Student: A phenylalanine on one of the target's helices sits among side chains from two helices of the binder. The target is a bacterial XRE family transcriptional regulator: MTDQAFKSAISQRLKAIRLQRQLSLDETAKLTGVSKAMLGQIERQESSPSISKLWQIAKGLNVSFSSFFSSSLILKSSQDRFQQDPNIELSILFPYSSDSGIEVFELSLTGFHEQHSVAHAVGIIEYVLVLEGVLELFYDDQWHILKAGQGTRFSADQKHIYKAQTDRVRFQNIIYYPPIVQLSQNRET

The starting design is a three-helix minibinder: SRAELREAAEIMQYFLTKFIKKTKDPEKKARAEALLDYLKRKKNFTKEEVLHSIRILLDIFLN

The two are predicted to dock like this:
């Protein structure tokens, strides 16, 4: 991909994210801590932003960093309905690290909320540890009931459902991502 | 779409190619080369494979 094609792609994605959120360049600068001049240069294809700068922009706009890589990922990673759902609270306790291969979230579901998740890629594993309340978790074609202090592990390459069985449930979700080499190989025994 | 996932992979390759040329960290360089090779060899991607590759890219660049 050429420098111009790269600048065009990043410019289009930044502008789409900003306009979808109905933000001016000034408002975007305030939210991200990136200068209005720099944001304007990126959108006018005058500057090639670093990963660090894009990360800063994503954090300030509360969107997935993946949004800069694909327009379909913008819609999925900026699912404001998750962030705006009054019955879901999400915190990132440990962001993904290749050293561990894991990412850790803490979630609270309120109002007996039921959250449906699509199947993830082969080799991804989820661990769930309930901290407060009672969680029903659907996987392997059956419901599993978890009380505070209980946990489970399942292969996340299937549909799964988190359901609050109490008015409030709080749990940690540990997601394991296999090494990149393992994802590319189908002939290993 | 497949075209969008390929474009995401091309953007990652752009960042990785520049990083490999500039970096003085041999371990990060080796990780970046492994990810670049994976992205160049793979013909089709799922969304989860692209997201996972982006997480690895981010870890290399920010840590």
């Amino acid at each position: 991909m050429t420098d111009q094609a790269f600048k065009s792609a990043i410019s289009q994605r930044l502008k789409a994210i900003r306009l979808q959120r109905q933000l001016s360049l000034d408002e975007t600068a305030k939210l991200t801590g990136v200068s209005k001049a720099m944001l304007g240069q990126i959108e006018r294809q005058e500057s090639s932003p670093s990963i660090s700068k894009l990360w800063q922009i994503a954090k300030g706009l509360n969107v997935s960093f993946s949004s800069f890589f694909s327009s379909s990922l913008i819609l999925k990673s900026s699912q404001d309905r998750f962030q705006q759902d009054p019955n879901i609270e999400l915190s990132i306790l440990f962001p993904y690290s290749s050293d561990s291969g894991i990412e850790v979230f803490e979630l609270s579901l309120t109002g007996f909320h039921e959250q449906h998740s699509v199947a993830h890629a082969v080799g991804i594993i989820e661990y769930v540890l309930v901290l407060e309340g009672v969680l029903e978790l659907f996987y392997d074609d059956q419901w599993h009931i978890l009380k505070a202090g209980q946990g489970t592990r399942f292969s996340a390459d299937q549909k799964h459902i988190y359901k609050a069985q109490t008015d409030r449930v709080r749990f940690q979700n540990i997601i394991y991502y296999p090494p990149i080499v393992q994802l590319s190989q189908n002939r290993e025994t | 779409s497949r075209a969008e996932l390929r474009e995401a992979a091309e953007i990652m390759q752009y960042f990785l190619t520049k990083f490999i040329k500039k970096t003085k960290d041999p371990e990060k360089k080796a990780r970046a080369e492994a990810l670049l090779d994976y992205l160049k060899r793979k013909k089709n991607f799922t969304k989860e494979e692209v997201l996972h590759s982006i997480r690895i890219l981010l870890d290399i660049f920010l840590n």

How do they fit together?

Tutor: The structures and binding effects here all come from computation, with nothing measured. That residue is the target's Phe69, part of a hydrophobic patch with Phe6, Ile51, Leu54, Trp55 and Phe65. Binder helices 1 and 3 cover it, and helices 2 and 3 reach the target's Tyr96, Ser98, Tyr177 and Ile180. Every edit is to the binder and is compared with the baseline, the best design so far.

Student: What does Glu7Trp do?

Tutor: Predicted binding is about unchanged, so the baseline stays. In helix 1, a salt bridge to the target's Arg13 gives way to packing on its Met1. The two may roughly offset each other.

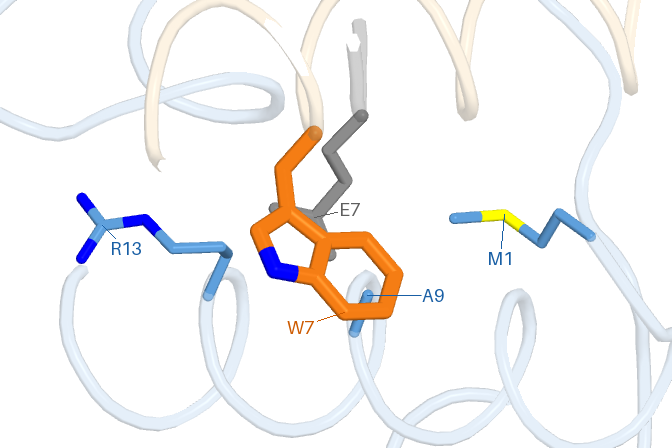
Glu7Trp near target Met1, Ala9 and Arg13, with the old side chain gray, the new one orange and target residues blue, as in all close-ups. Dashes in these pictures mark polar contacts in a single prediction; the text counts only contacts that most of the models share.

Student: And Ile11Val + Tyr14Phe?

Tutor: The pair comes out behind in the prediction. In helix 1, valine keeps isoleucine's contacts with target Met1, Phe6 and Phe69, though with less bulk. Phenylalanine still lies against target Asp3 and Phe6 but lacks the hydroxyl that hydrogen-bonds to Asp3. Either edit could be responsible.

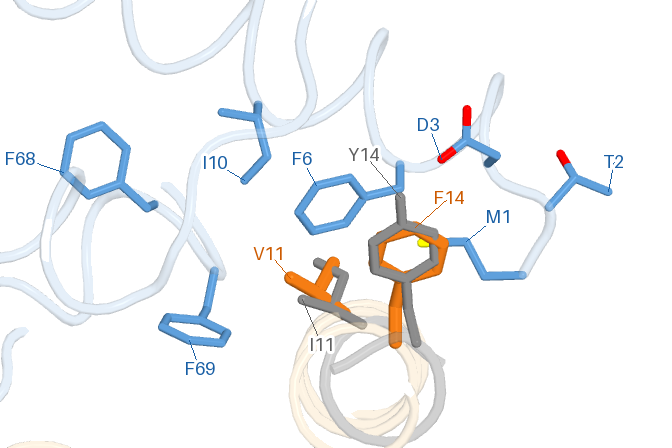
Ile11Val + Tyr14Phe with target Met1, Asp3, Phe6 and Phe69.

Student: How about Ile11Arg?

Tutor: It is predicted to bind more weakly. Arginine keeps target Met1 and Phe69 and hydrogen-bonds to the backbone of Phe68, but loses Phe6. Binder Glu7 also loses its salt bridge. A long, charged side chain seems a poor substitute for isoleucine between these aromatic rings.

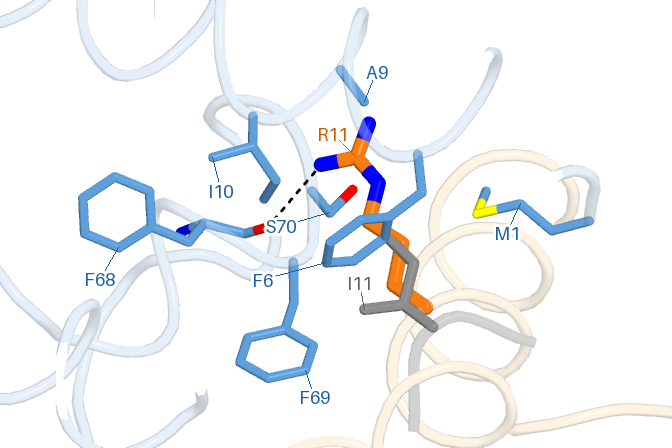
Ile11Arg with target Met1, Phe6, Phe68 and Phe69.

Student: What happens with Phe15Arg + Ile54Leu?

Tutor: The predicted effect is strongly negative, and the binder has no reliable placement. In the baseline, Phe15 of helix 1 meets target Phe6, Ser50, Ile51, Leu54 and Phe69, while Ile54 of helix 3 rests on Phe65, Ser66 and Phe69. Burying arginine's charge is the likelier problem, but leucine's different shape could contribute.

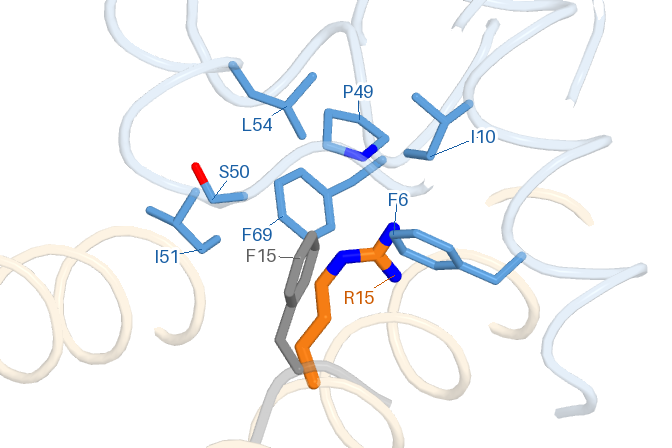
Phe15Arg laid onto the earlier design's pose, among target Phe6, Ile51, Leu54 and Phe69.

Student: What about Leu58Phe?

Tutor: The prediction is essentially level, and the edit is not kept. This helix 3 leucine touches target Trp55 and Phe65. Phenylalanine keeps Phe65 and exchanges Trp55 for Ile51 and Phe69, so there appears to be room for either hydrophobic shape.

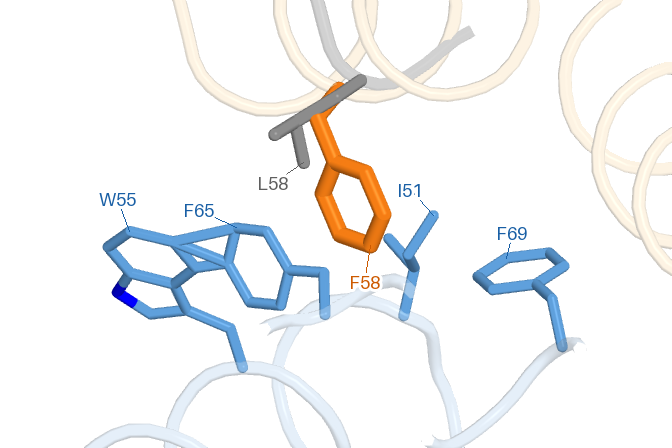
Leu58Phe with target Ile51, Trp55, Phe65 and Phe69.

Student: And Ile54Arg?

Tutor: It is expected to reduce affinity sharply. No dependable pose emerges, so there are no new contacts to read. Isoleucine sits against the rings of target Phe65 and Phe69, where arginine would probably be crowded and its charge cut off from water.

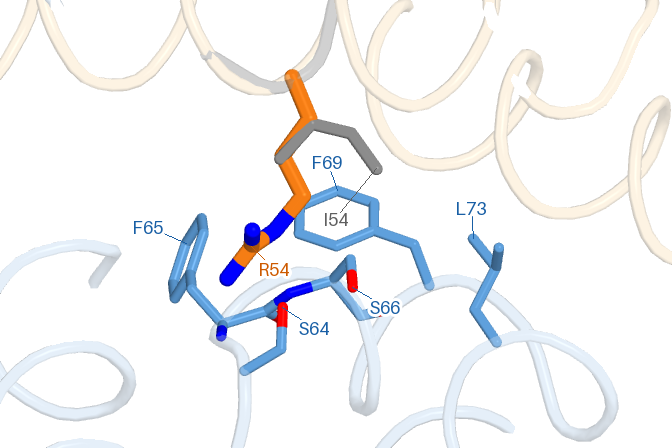
Ile54Arg laid onto the earlier design's pose, beside target Phe65, Ser66 and Phe69.

Student: How does Ile54Phe + Asp59Trp fare?

Tutor: Predicted binding is weaker. In helix 3, phenylalanine keeps isoleucine's partners and adds target Leu75. Tryptophan still touches target Ser98 but loses aspartate's hydrogen bond to it, and the salt bridge from binder Lys18 to target Asp3 disappears. The polar losses may outweigh the added packing, though the two edits cannot be separated.

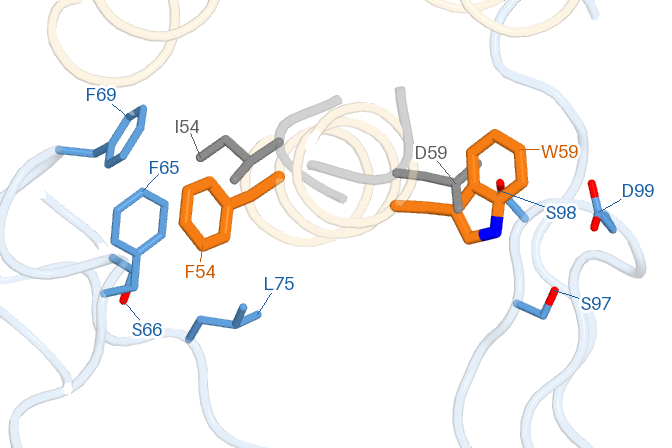
Ile54Phe + Asp59Trp with target Phe65, Phe69, Leu75 and Ser98.

Student: What does His52Gln do?

Tutor: It comes out far ahead in the prediction and becomes the baseline. This helix 3 histidine lies on target Tyr177 and hydrogen-bonds to the backbone of Pro178. Glutamine keeps Tyr177, hydrogen-bonds to Tyr96 instead, and packs against Tyr96 and Ile180. Binder Glu48 also gains target Ile124. A flexible chain ending in an amide seems to fit this partly polar spot better than a ring.

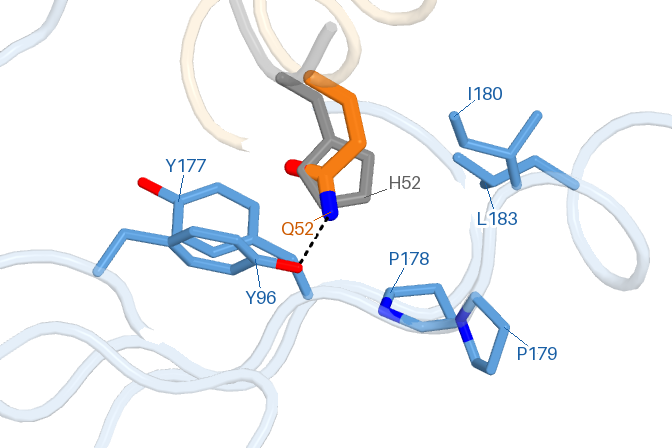
His52Gln with target Tyr96, Tyr177, Pro178 and Ile180.

Student: And Leu58Pro?

Tutor: The predicted effect is negative. Proline still touches target Trp55 and Phe65, but hydrogen bonds vanish from binder Gln52 to target Tyr96 and from binder Arg31 to target Ser98. Proline lacks the backbone hydrogen that a helix needs for its internal bonding, so it may distort helix 3.

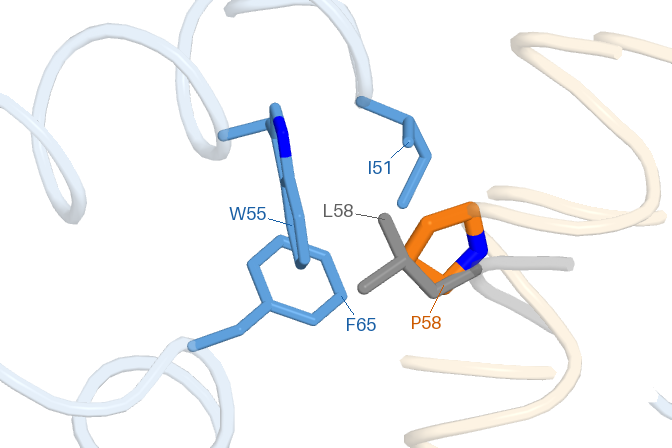
Leu58Pro with target Ile51, Trp55 and Phe65.

Student: What about Glu49Gln?

Tutor: This design is predicted to bind more weakly. The helix 3 glutamate has no persistent target contact, and glutamine only grazes target Ile180. Elsewhere, binder Glu48 loses target Ile124, while target Asp99 gains a salt bridge with binder Arg31 but also a repulsive neighbour in binder Glu27. These mixed shifts offer no clear explanation.

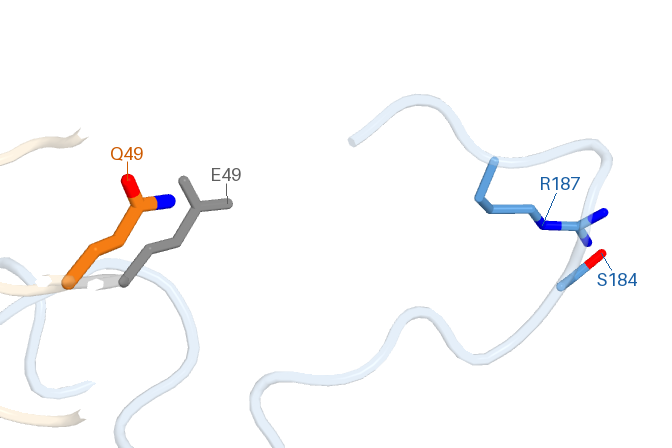
Glu49Gln with target Ser184 and Arg187.

Student: How about Ile11Met + Arg31His?

Tutor: Together they are expected to reduce affinity. Methionine keeps isoleucine's partners and adds target Ala9 and Ile10. In helix 2, histidine gives up arginine's hydrogen bond to target Ser98 and only brushes Ile180. The cost could come from that lost bond or from methionine's greater flexibility.

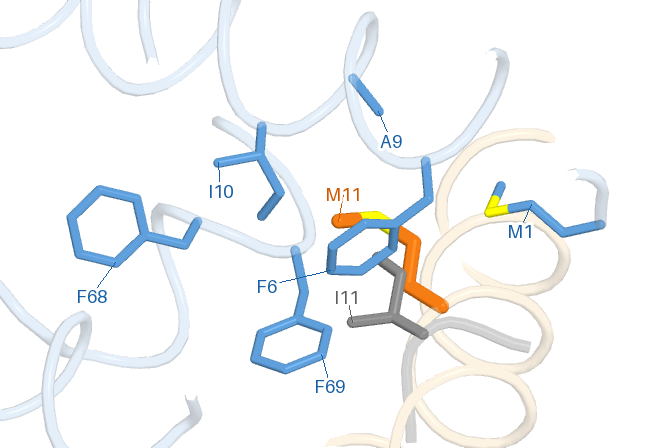
Ile11Met with target Met1, Phe6, Ala9, Ile10 and Phe69.

Student: What happens with Phe15Lys + Phe61His?

Tutor: The design falls far behind in the prediction, with no trustworthy pose. Both phenylalanines pack on target Ile51 in the baseline, Phe61 from the end of helix 3, and both replacements are more polar. As with arginine, a charge at binder position 15 is suspect, but neither appears without a second edit.

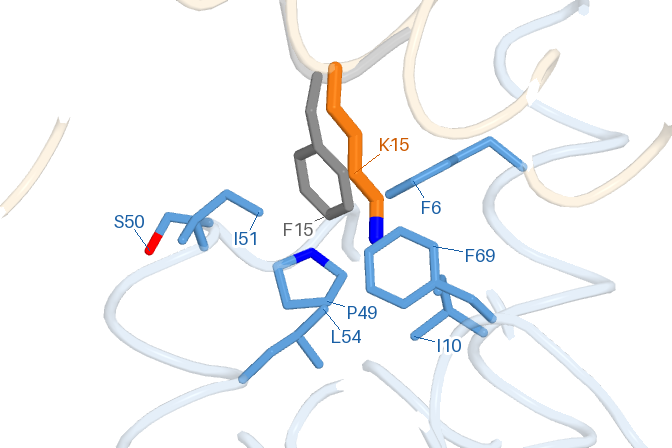
Phe15Lys laid onto the earlier design's pose, among target Phe6, Ile51, Leu54 and Phe69.

Student: And Phe61Met alone?

Tutor: Predicted binding is weaker. Methionine still meets target Ile51, and binder Glu27 comes close to the like-charged target Asp99. The contacts explain little, though a broad, rigid ring may cover Ile51 better than a flexible chain.

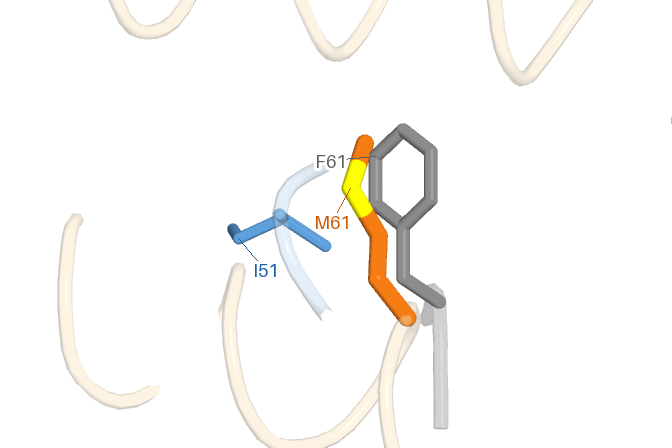
Phe61Met beside target Ile51.

Student: What does Gln52Asn do?

Tutor: It is predicted to bind much more weakly. Asparagine loses the hydrogen bond to target Tyr96 and makes only glancing contact with Tyr177 and Leu183. Binder Asp59 also loses its contacts with target Ser97 and the Ser98 backbone. The amide is the same but the chain is one carbon shorter, which suggests that reach matters.

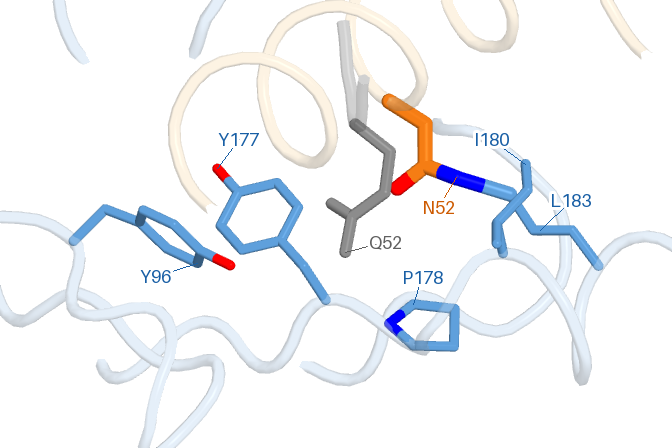
Gln52Asn with target Tyr96, Tyr177, Ile180 and Leu183.

Student: What about Lys47Gln?

Tutor: The predicted effect is positive, and this is the new baseline. Early in helix 3, lysine sits near the target's Arg81, positive against positive. Neutral glutamine packs on target Leu75 and hydrogen-bonds to the backbone of Lys76, while binder Gln52 gains target Leu183 and a bond to the Pro178 backbone. Relief from repulsion plausibly helps alongside these contacts.

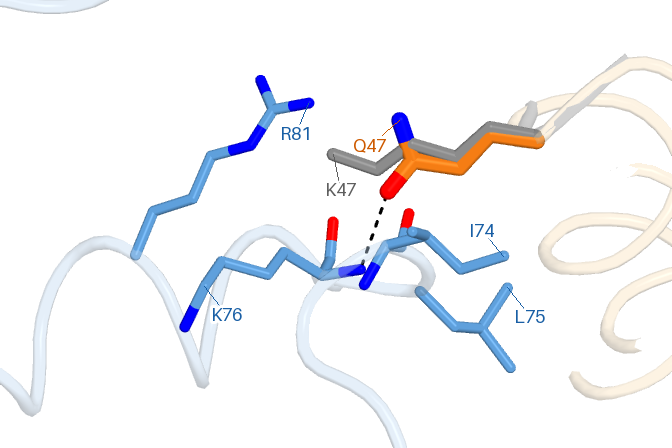
Lys47Gln with target Leu75, Lys76 and Arg81.

Student: And Glu4Asn?

Tutor: Predicted binding is much weaker. Near the start of helix 1, glutamate hydrogen-bonds to target Ser72 and packs on Ile74, whereas the shorter asparagine only skims Phe69, Ser70 and Ser72. Binder Gln47, Val50 and Leu51 also lose contacts along target residues 75 to 77. Glutamate may help hold that whole loop in place.

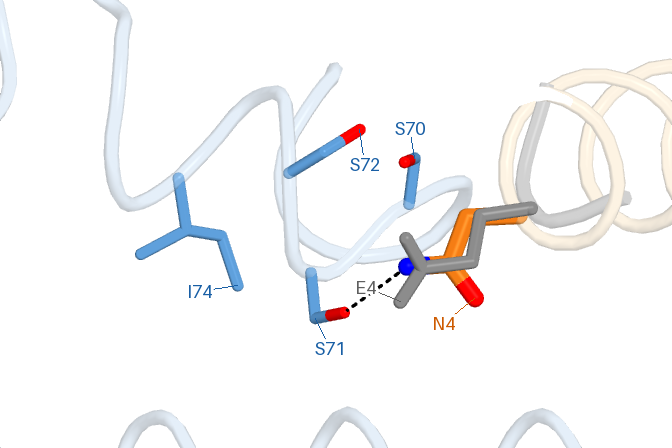
Glu4Asn with target Ser70, Ser71, Ser72 and Ile74.

Student: How does Ala8Pro + Phe15Leu fare?

Tutor: The pair is expected to enhance affinity and becomes the baseline. Proline, in helix 1, keeps alanine's contact with target Phe69 and adds Leu75. Leucine keeps phenylalanine's hydrophobic partners and drops target Ser50. Binder Phe19 now reaches target Ile51, and binder Tyr14 hydrogen-bonds to target Ser48. The helix may settle more snugly, but neither edit can be credited alone. Binder Glu4 loses its bond to target Ser72 here too, so that bond seems dispensable.

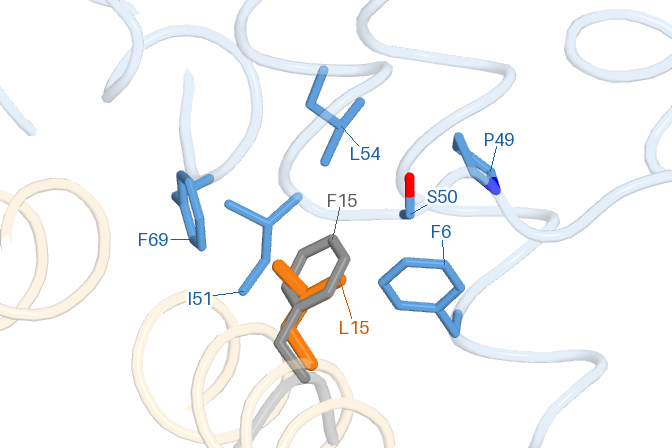
Phe15Leu with target Phe6, Ser50, Ile51, Leu54 and Phe69.

Student: What about Leu15Trp?

Tutor: It comes out behind in the prediction. Tryptophan keeps leucine's partners, adds target Ile10 and hydrogen-bonds to the backbone of Pro49. However, the newly gained contacts of binder Tyr14 and Phe19 disappear. The large ring may make its own contacts at its neighbours' expense.

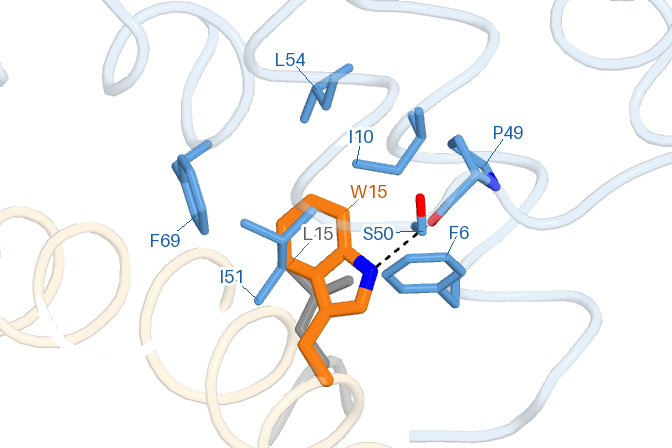
Leu15Trp with target Phe6, Ile10, Pro49, Ile51, Leu54 and Phe69.

Student: Which design is best overall?

Tutor: The one carrying Ala8Pro + Phe15Leu + Lys47Gln + His52Gln. It has a confidently modelled interface and is predicted to bind far more tightly than the start. Its sequence is: SRAELREPAEIMQYLLTKFIKKTKDPEKKARAEALLDYLKRKKNFTQEEVLQSIRILLDIFLN

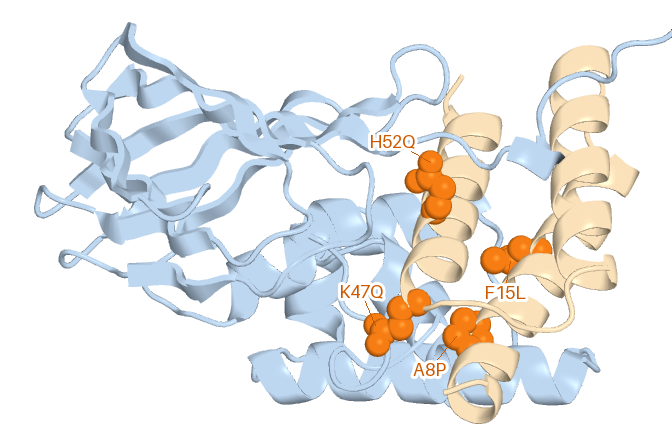
The final complex, with the target pale blue, the binder pale orange and side chains that differ from the start as orange spheres.

Student: So what does this target want from a binder?

Tutor: The predictions favor hydrophobic cover over the target's Phe6, Ile51, Phe65 and Phe69. On the binder, that means isoleucine at 11 and 54, leucine or phenylalanine at 58, phenylalanine at 61, and leucine at 15, in company with proline at 8.

Around that core they favor polar side chains with enough reach: glutamine at 52 for target Tyr96, neutral glutamine at 47 near target Arg81, and glutamate at 4 beside the loop containing target Ile74. Binder Glu49 is worth keeping for unclear reasons. So are the hydrogen-bonding Tyr14, Arg31 and Asp59, although each is changed only in a pair.

They disfavor positive charge in the core, at binder positions 11 and 54 and probably 15, along with shortening 4 or 52 to asparagine, proline at 58 and tryptophan at 15. Extra contacts from one side chain are a poor guide unless its neighbours keep theirs.